Student: A tryptophan sits among many acidic side chains at the site on this target, a DUF892 family protein from Flammeovirgaceae. What does a nanobody need to fit there?

The target: MKPINNLADLFIELLKNRYDSEQQQIEAFPELMEEASSTALKNAIQTSINRSKIHFKKIVTIFNSLKVDPVDDVCEGCLVMINDAWKLIRKAGNKEIKDAALITAIQHIHHYDIAGYGSLSAYAIILGYDEIAHELHEMLDEEKNLDEILKEVALNSVNKKANKEIVL

The starting nanobody: EVQLVESGGGLVQPGGSLRLSCTASGMISRINIMGWYRQAPGNQRELAATIRSLGGTKYADSVKGRFTISRDKNTVYLQMNSLKPEDTAVYYCHLIIFIRGAGYVDYWGQGTQVTVSS

Here is the predicted structure of the unmutated complex.
């Protein structure tokens, strides 16, 4: 295990974390989308998938420009959150509850992404990687927008439907 | 339901080569990470190599340049060249498979002995 001795090392380690996290989302979110019942939710998850594909390509380009191999350590945090999403939706007693659970689980993953890109963008500025910092900040803003999209889906329809099913 | 079949171990002289294989079968939608770990007597299990579904590879420093990991669908291979006595270990196939309804689940092979001695 290579030690992290400076900010540049930390930046590389966290960028490798983003590389693997985005790959996991690209692989797992299509399966989660198939469990969604609400069309608005399916569309939101599709947007997440599409942005993860773009983010993954940008991360690869960043690694190439730094001449660093994105050597894979598994992002265990993302892996466990995806597994927790499946555990939660398996417990859902109806499709409306499942949709609400999906939104919550996917929002947690996007907040993990927000924290990751926020830290990377700030480190890149300090390290003098101005073009890379700009790219990472755009990815951060896109993750924040994904969270807002999911919040709107939850507030406008999904959570209300989930509560009415329980009353019935 | 996932079953792993490992093969390719054995006894070789220093400088020799072996090719390990591990095939996963059962109800598998996709295999996301495939790899090989090894454990010498008295030591902890350590990573030798992994390959990801999108092609990224990782090698332990001790095998870099001598070992090559590759995959073909549900089979992972480890080509081991220029073998040294310190490569003597039990080699375990390790897969992380995405299973609909369960998420990422890891599976370990039963292990195959590789012995490098003169």
């Amino acid at each position: 295990m290579k030690p992290i001795n400076n900010l540049a090392d930390l930046f590389i380690e966290l960028l490798k974390n983003r590389y693997d996290s985005e790959q996991q989302q690209i692989e797992a979110f299509p399966e989660l989308m198939e469990e969604a019942s609400s069309t608005a939710l399916k569309n939101a998850i599709q947007t997440s998938i599409n942005r993860s594909k773009i983010h993954f390509k940008k991360i690869v380009t960043i690694f190439n420009s730094l001449k660093v191999d994105p050597v894979d350590d598994v992002c265990e945090g993302c892996l466990v959150m995806i597994n927790d999403a499946w555990k939660l939706i398996r417990k859902a007693g109806n499709k409306e509850i499942k949709d609400a659970a999906l939104i919550t689980a996917i929002q947690h993953i996007h907040h993990y992404d927000i924290a990751g890109y926020g830290s990377l963008s700030a480190y890149a500025i300090i390290l003098g990687y101005d073009e890379i910092a700009h790219e990472l900040h755009e990815m951060l803003d896109e993750e924040k927008n994904l969270d807002e999209i999911l919040k709107e889906v939850a507030l406008n329809s999904v959570n209300k439907k989930a509560n009415k099913e329980i009353v019935l | 339901e996932v079953q792993l079949v490992e093969s390719g171990g054995g006894l070789v002289q220093p400088g020799g080569s072996l090719r390990l294989s591990c095939t996963a079968s059962g109800m598998i939608s996709r295999i996301n990470i495939m790899g090989w770990y090894r454990q010498a007597p008295g030591n902890q299990r350590e990573l030798a190599a992994t390959i990801r579904s999108l092609g990224g590879t990782k090698y332990a420093d001790s095998v870099k340049g001598r070992f090559t990991i590759s995959r073909d669908k549900n089979t992972v291979y480890l080509q081991m060249n220029s073998l040294k006595p310190e490569d003597t270990a039990v080699y375990y196939c390790h897969l992380i498979i995405f299973i609909r309804g369960a998420g990422y689940v890891d599976y370990w092979g039963q292990g195959t002995q590789v012995t490098v001695s003169s």

Tutor: That tryptophan is Trp86, and the binder's CDR3 rests Phe98 and Arg100 against it. CDR1 and CDR2 meet the target's acidic Asp20, Glu27, Glu31 and Asp73. Numbering is sequential along each chain, not by an antibody scheme. Every structure and outcome here is computed, not measured.

Student: What do R30Y in CDR1 and Y104E in CDR3 do?

Tutor: Predicted binding is reduced, so the starting design remains the template, the sequence we mutate. There, Arg30 forms a salt bridge with target Glu31, while Tyr104 lies against target Gln24, Leu79 and Ile82. Glutamate probably suits that partly nonpolar patch poorly, but the variant has no reliable pose, and either mutation could be responsible.

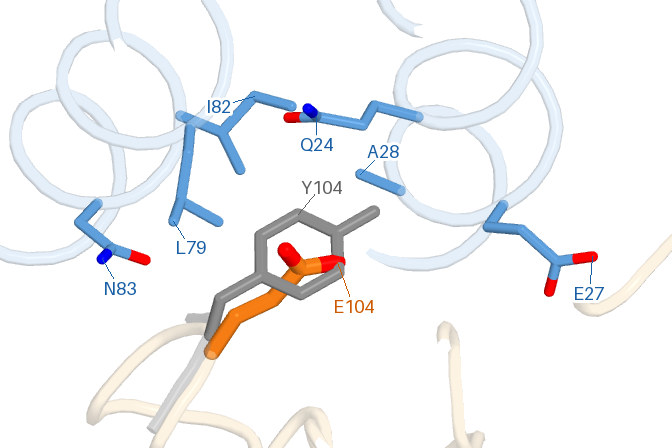
Y104E beside target Gln24, Leu79 and Ile82, with the old side chain gray, the new one orange and target residues blue. These views use one predicted model apiece and draw its polar contacts as dashes; a bond that most other predictions lack is treated as absent in the text.

Student: And R52G in CDR2 with A102V in CDR3?

Tutor: That is a large predicted loss, and the template stays. Glycine gives up Arg52's salt bridge to target Asp20, and valine enlarges a residue that only grazes target Asn83 and Trp86. With no dependable pose, the cause remains open.

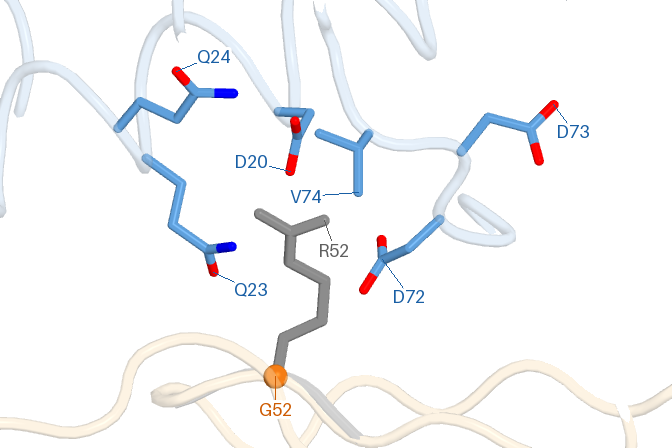
R52G laid onto the template's pose, near target Asp20, Gln23 and Asp72.

Student: What about N32H in CDR1 and L54F in CDR2?

Tutor: Predicted binding is greatly improved, and this variant becomes the template. His32 keeps asparagine's hydrogen bond to target Glu27, adds another to Asp20, and rests against Gln23 and Gln24. Phe54 retains leucine's contacts with target Gln23 and Phe56 and also reaches Ile26. Histidine's ring nitrogens seem well suited to bridging the acids, though the credit belongs to the pair of mutations.

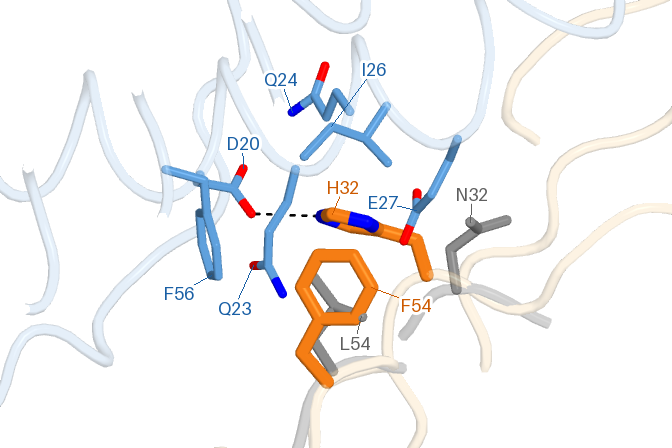
N32H and L54F with target Asp20, Gln23, Ile26, Glu27 and Phe56.

Student: How do I33S in CDR1 and I96L in CDR3 fare?

Tutor: They give a predicted gain, and both enter the template. Ile96 only brushes target Val74 and Leu79, whereas Leu96 settles against them, perhaps because its branch lies farther from the backbone. Ile33 has a marginal contact with target Val74, and Ser33 has no steady partner here.

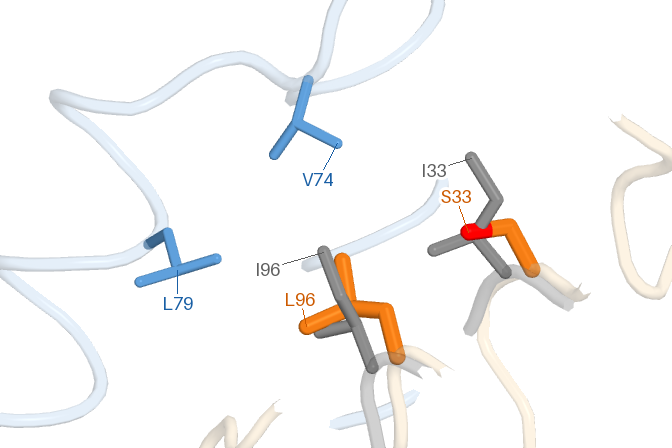
I96L and I33S with target Val74 and Leu79.

Student: Suppose CDR1 takes R30V and H32F.

Tutor: The variant is far inferior by the score and is dropped. Phe32 still lies against target Asp20 and Glu27, but its ring cannot make histidine's hydrogen bonds. Covering carboxylates without offering them a partner is probably costly. Val30 also loses most of Arg30's contact with target Glu27.

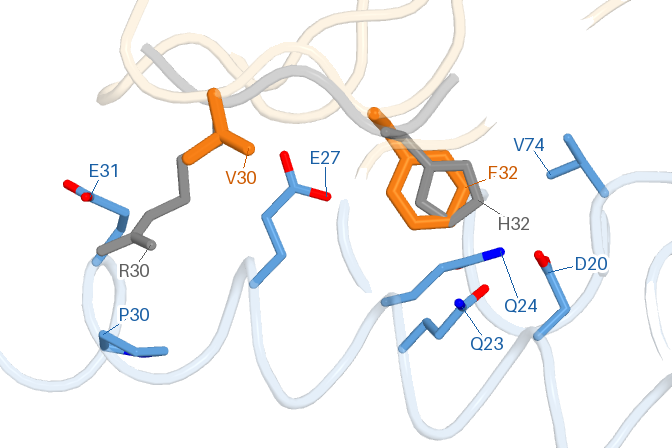
H32F and R30V with target Asp20, Gln23, Gln24 and Glu27.

Student: What happens with T57V in CDR2, plus R100Y and G101L in CDR3?

Tutor: They are predicted to be very damaging, so the template stands. Arg100's salt bridges to target Glu31 and Glu35 disappear, as does Gly101's backbone hydrogen bond to target Arg90. Tyr100 instead meets target Ile26, Lys53 and Phe56, implying that the binder has shifted, while Leu101 and Val57 make little or no contact. The arginine's charge may help hold CDR3 in place.

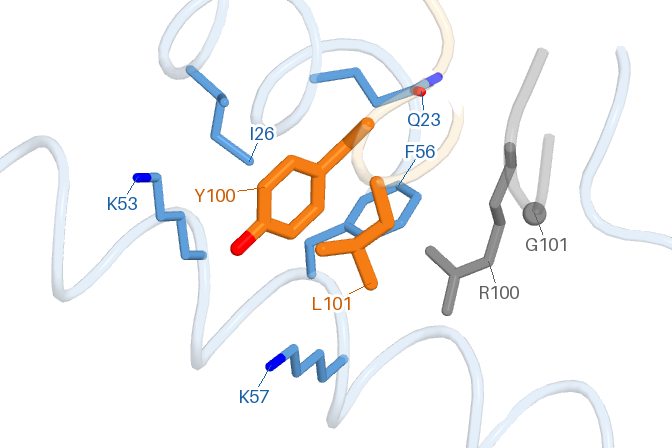
R100Y and G101L, with the old binder laid onto the new pose, near target Ile26, Lys53, Phe56 and Lys57.

Student: And R52Y with L96S?

Tutor: Predicted binding is sharply reduced, and neither is kept. In the template, Arg52 engages target Asp20, Gln23, Val71 and Asp72, and Leu96 covers target Val74 and Leu79. The variant cannot be placed with confidence, but a rigid ring may crowd position 52, and serine may be too small and polar at 96.

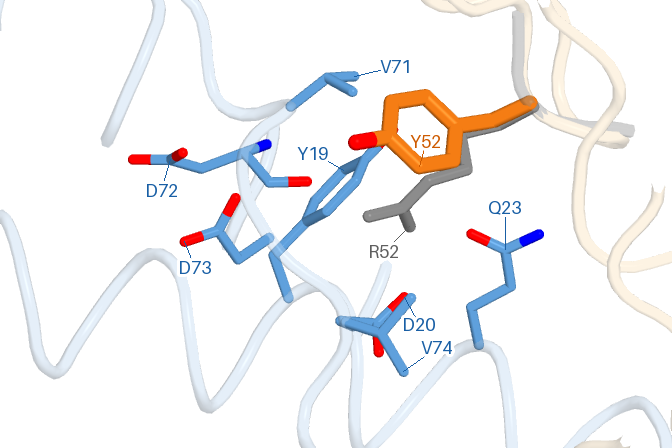
R52Y laid onto the template's pose, near target Asp20, Gln23, Val71 and Asp72.

Student: What of S53E in CDR2 with Y104L?

Tutor: Another large predicted loss leaves the template as it is. Ser53 hydrogen-bonds to target Gln23 and Glu27, so glutamate there might be repelled. Tyr104 hydrogen-bonds to target Glu27 and the Gln24 backbone, which a leucine side chain cannot do. Both explanations are inferences, since the variant's pose is uncertain.

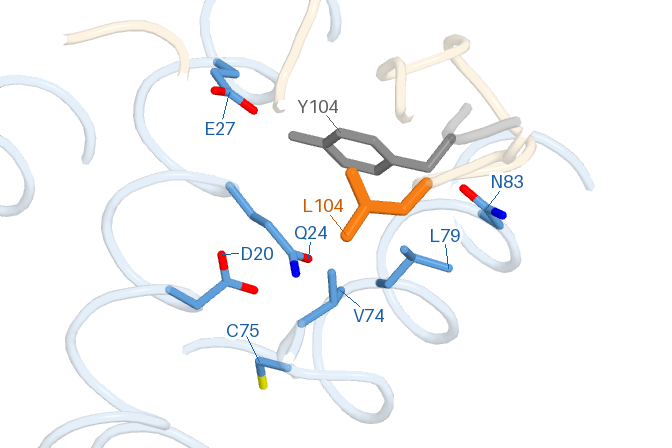
Y104L laid onto the template's pose, near target Gln24, Glu27, Leu79 and Asn83.

Student: How about R30H, F54L and G101Y together?

Tutor: Predicted binding is essentially unchanged, and the template is retained. His30 stays against target Glu27 and adds a hydrogen bond to its backbone. Tyr101 preserves the backbone bond to target Arg90 and gains contacts with Glu35 and Trp86, while Leu54 loses target Ile26. These effects may cancel, or each may be small.

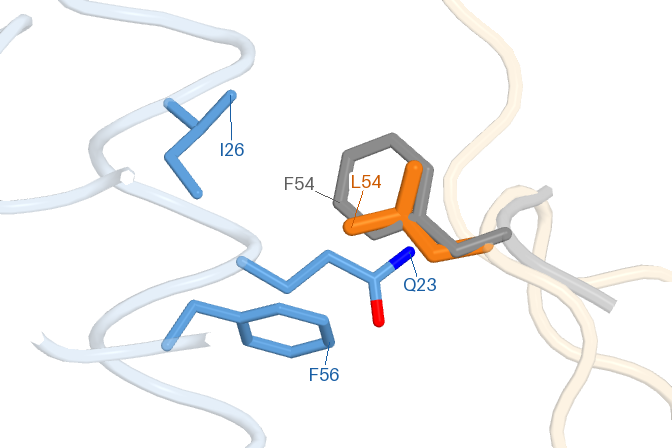
F54L with target Gln23, Ile26 and Phe56.

Student: What if CDR3 takes L96Y and G103S?

Tutor: By the score this variant is far inferior, and it is set aside. Tyrosine may be too bulky where Leu96 fits against target Val74 and Leu79. Gly103 only skims target Asn83 and Trp86, but a side chain could alter the loop's shape. No trustworthy pose distinguishes these possibilities.

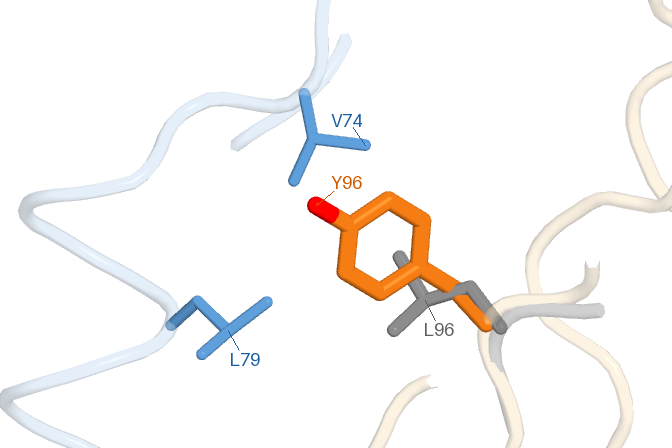
L96Y with target Val74 and Leu79.

Student: And R52G with G56A, both in CDR2?

Tutor: The pair is predicted to be advantageous and joins the template. Arg52's salt bridge to target Asp20 goes, but target Asp72 now hydrogen-bonds with binder Ser33, Thr50 and the backbones of Gly52 and Thr57. Where Gly56 hardly reaches target Val71, Ala56 nestles against Tyr19, Pro70, Val71 and Asp72. Removing the arginine plausibly lets this target loop come closer. R52G also appears in an earlier large loss, so its effect may depend on the surrounding sequence.

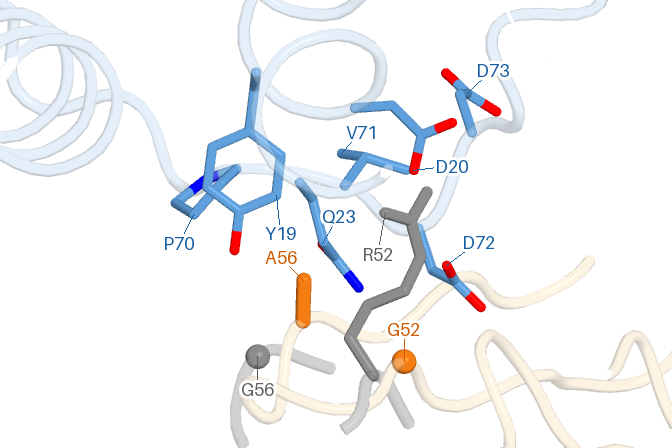
R52G and G56A with target Tyr19, Asp20, Pro70, Val71 and Asp72.

Student: What do S33D in CDR1 and T50P in CDR2 do?

Tutor: They greatly reduce predicted binding and are discarded. Both positions lose their hydrogen bonds to target Asp72, as does binder Gly52, and Ala56 parts from target Tyr19 and Pro70. Aspartate likely repels that acid, and proline has no donor to offer it.

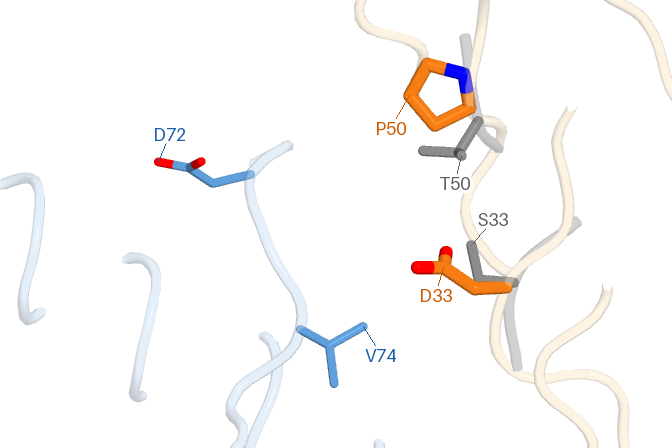
S33D and T50P with target Asp72 and Val74.

Student: How does H32Y do with G101F?

Tutor: It brings a large predicted loss, so the template holds. No reliable pose emerges, but tyrosine may be too long to bridge target Asp20 and Glu27 as His32 does. Gly101 bonds to target Arg90 through its backbone, and a variant with tyrosine at 101 is tolerated, making position 32 the likelier cause.

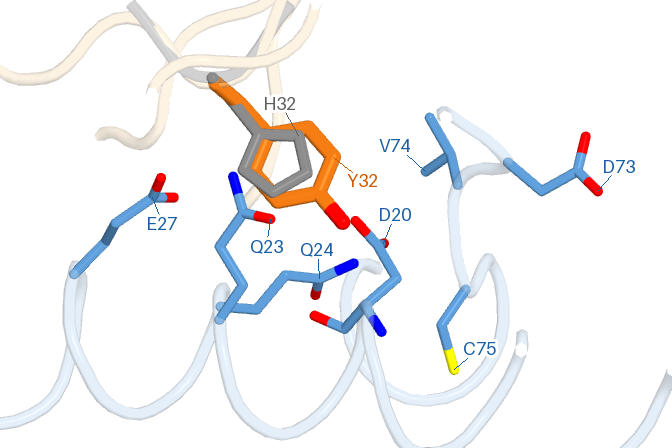
H32Y laid onto the template's pose, near target Asp20, Gln23, Glu27 and Val74.

Student: And H32Y with G103F?

Tutor: This too is predicted to be very damaging and is not kept. The pose is again uncertain. Phenylalanine might crowd target Asn83 and Trp86, which Gly103 just brushes, but the shared mutation points toward the loss of His32 between the target's acids, without isolating it.

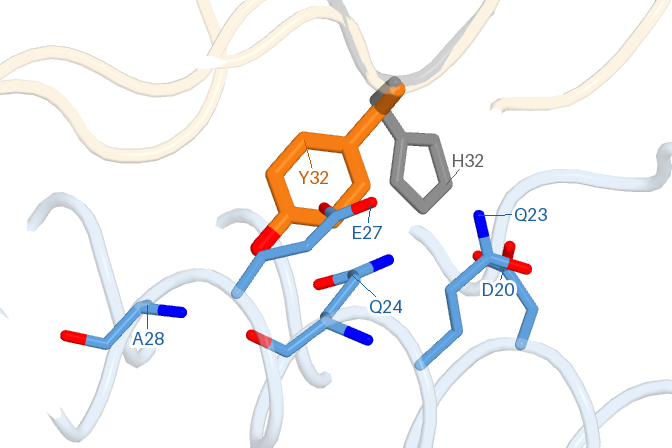
H32Y laid onto the template's pose, near target Asp20, Gln24, Glu27 and Ala28.

Student: What about F54Y, with A102I and D106N in CDR3?

Tutor: The variant is superior by the score and becomes the template, though the contacts do not explain why. Tyr54 meets target Gln23 and Phe56 just as Phe54 does. Ile102, like alanine, only grazes target Asn83, Trp86 and Arg90, and neither residue at 106 has a steady contact. Removing a negative charge might help against an acidic target, but that is conjecture.

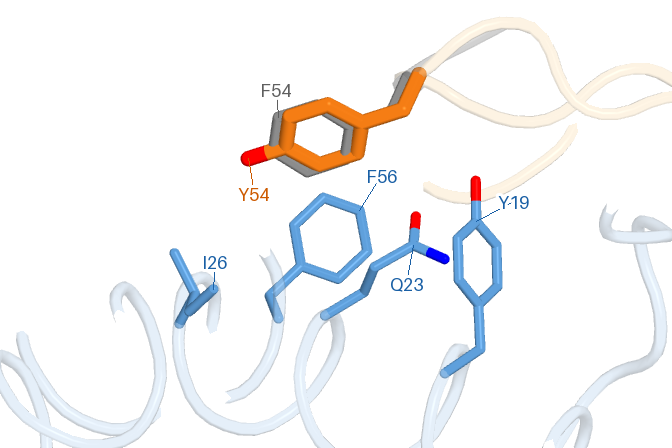
F54Y with target Tyr19, Gln23, Ile26 and Phe56.

Student: Which design is best overall?

Tutor: That one, with predicted binding greatly improved over the start. It carries N32H, I33S, R52G, L54Y, G56A, I96L, A102I and D106N, and its modelled interface is confident.

Its sequence: EVQLVESGGGLVQPGGSLRLSCTASGMISRIHSMGWYRQAPGNQRELAATIGSYGATKYADSVKGRFTISRDKNTVYLQMNSLKPEDTAVYYCHLLIFIRGIGYVNYWGQGTQVTVSS

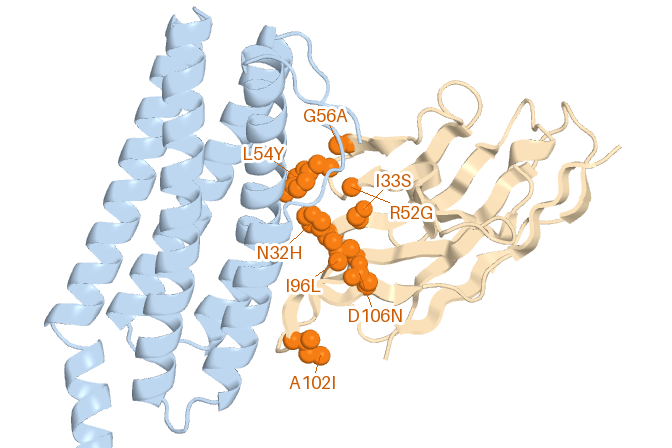
The final complex, with the target pale blue, the binder pale orange and side chains that differ from the start as orange spheres.

Student: So what does this target want from a binder?

Tutor: The predictions favor hydrogen-bond donors and positive charge facing its acids. Binder His32 bridges target Asp20 and Glu27, Arg100 pairs with target Glu31 and Glu35, and Lys58 with target Asp73. Around target Asp72 they favor small residues, with binder Ser33, Thr50 and Gly52 offering hydroxyls or backbone.

The nonpolar patches appear to need well-sized partners: Ala56 on target Tyr19, Pro70 and Val71; Leu96 on target Val74 and Leu79; Phe98, never varied, on target Trp86; and a ring or leucine at 54 on target Phe56. Binder Tyr104 supplies both packing and hydrogen bonds.

The predictions disfavor acids at binder positions 33, 53 and 104, phenylalanine or tyrosine at 32, proline at 50, tyrosine at 52, serine or tyrosine at 96, and replacing Arg100 or Tyr104. Each warning comes from combined mutations, so it is a guide rather than a verdict on one residue.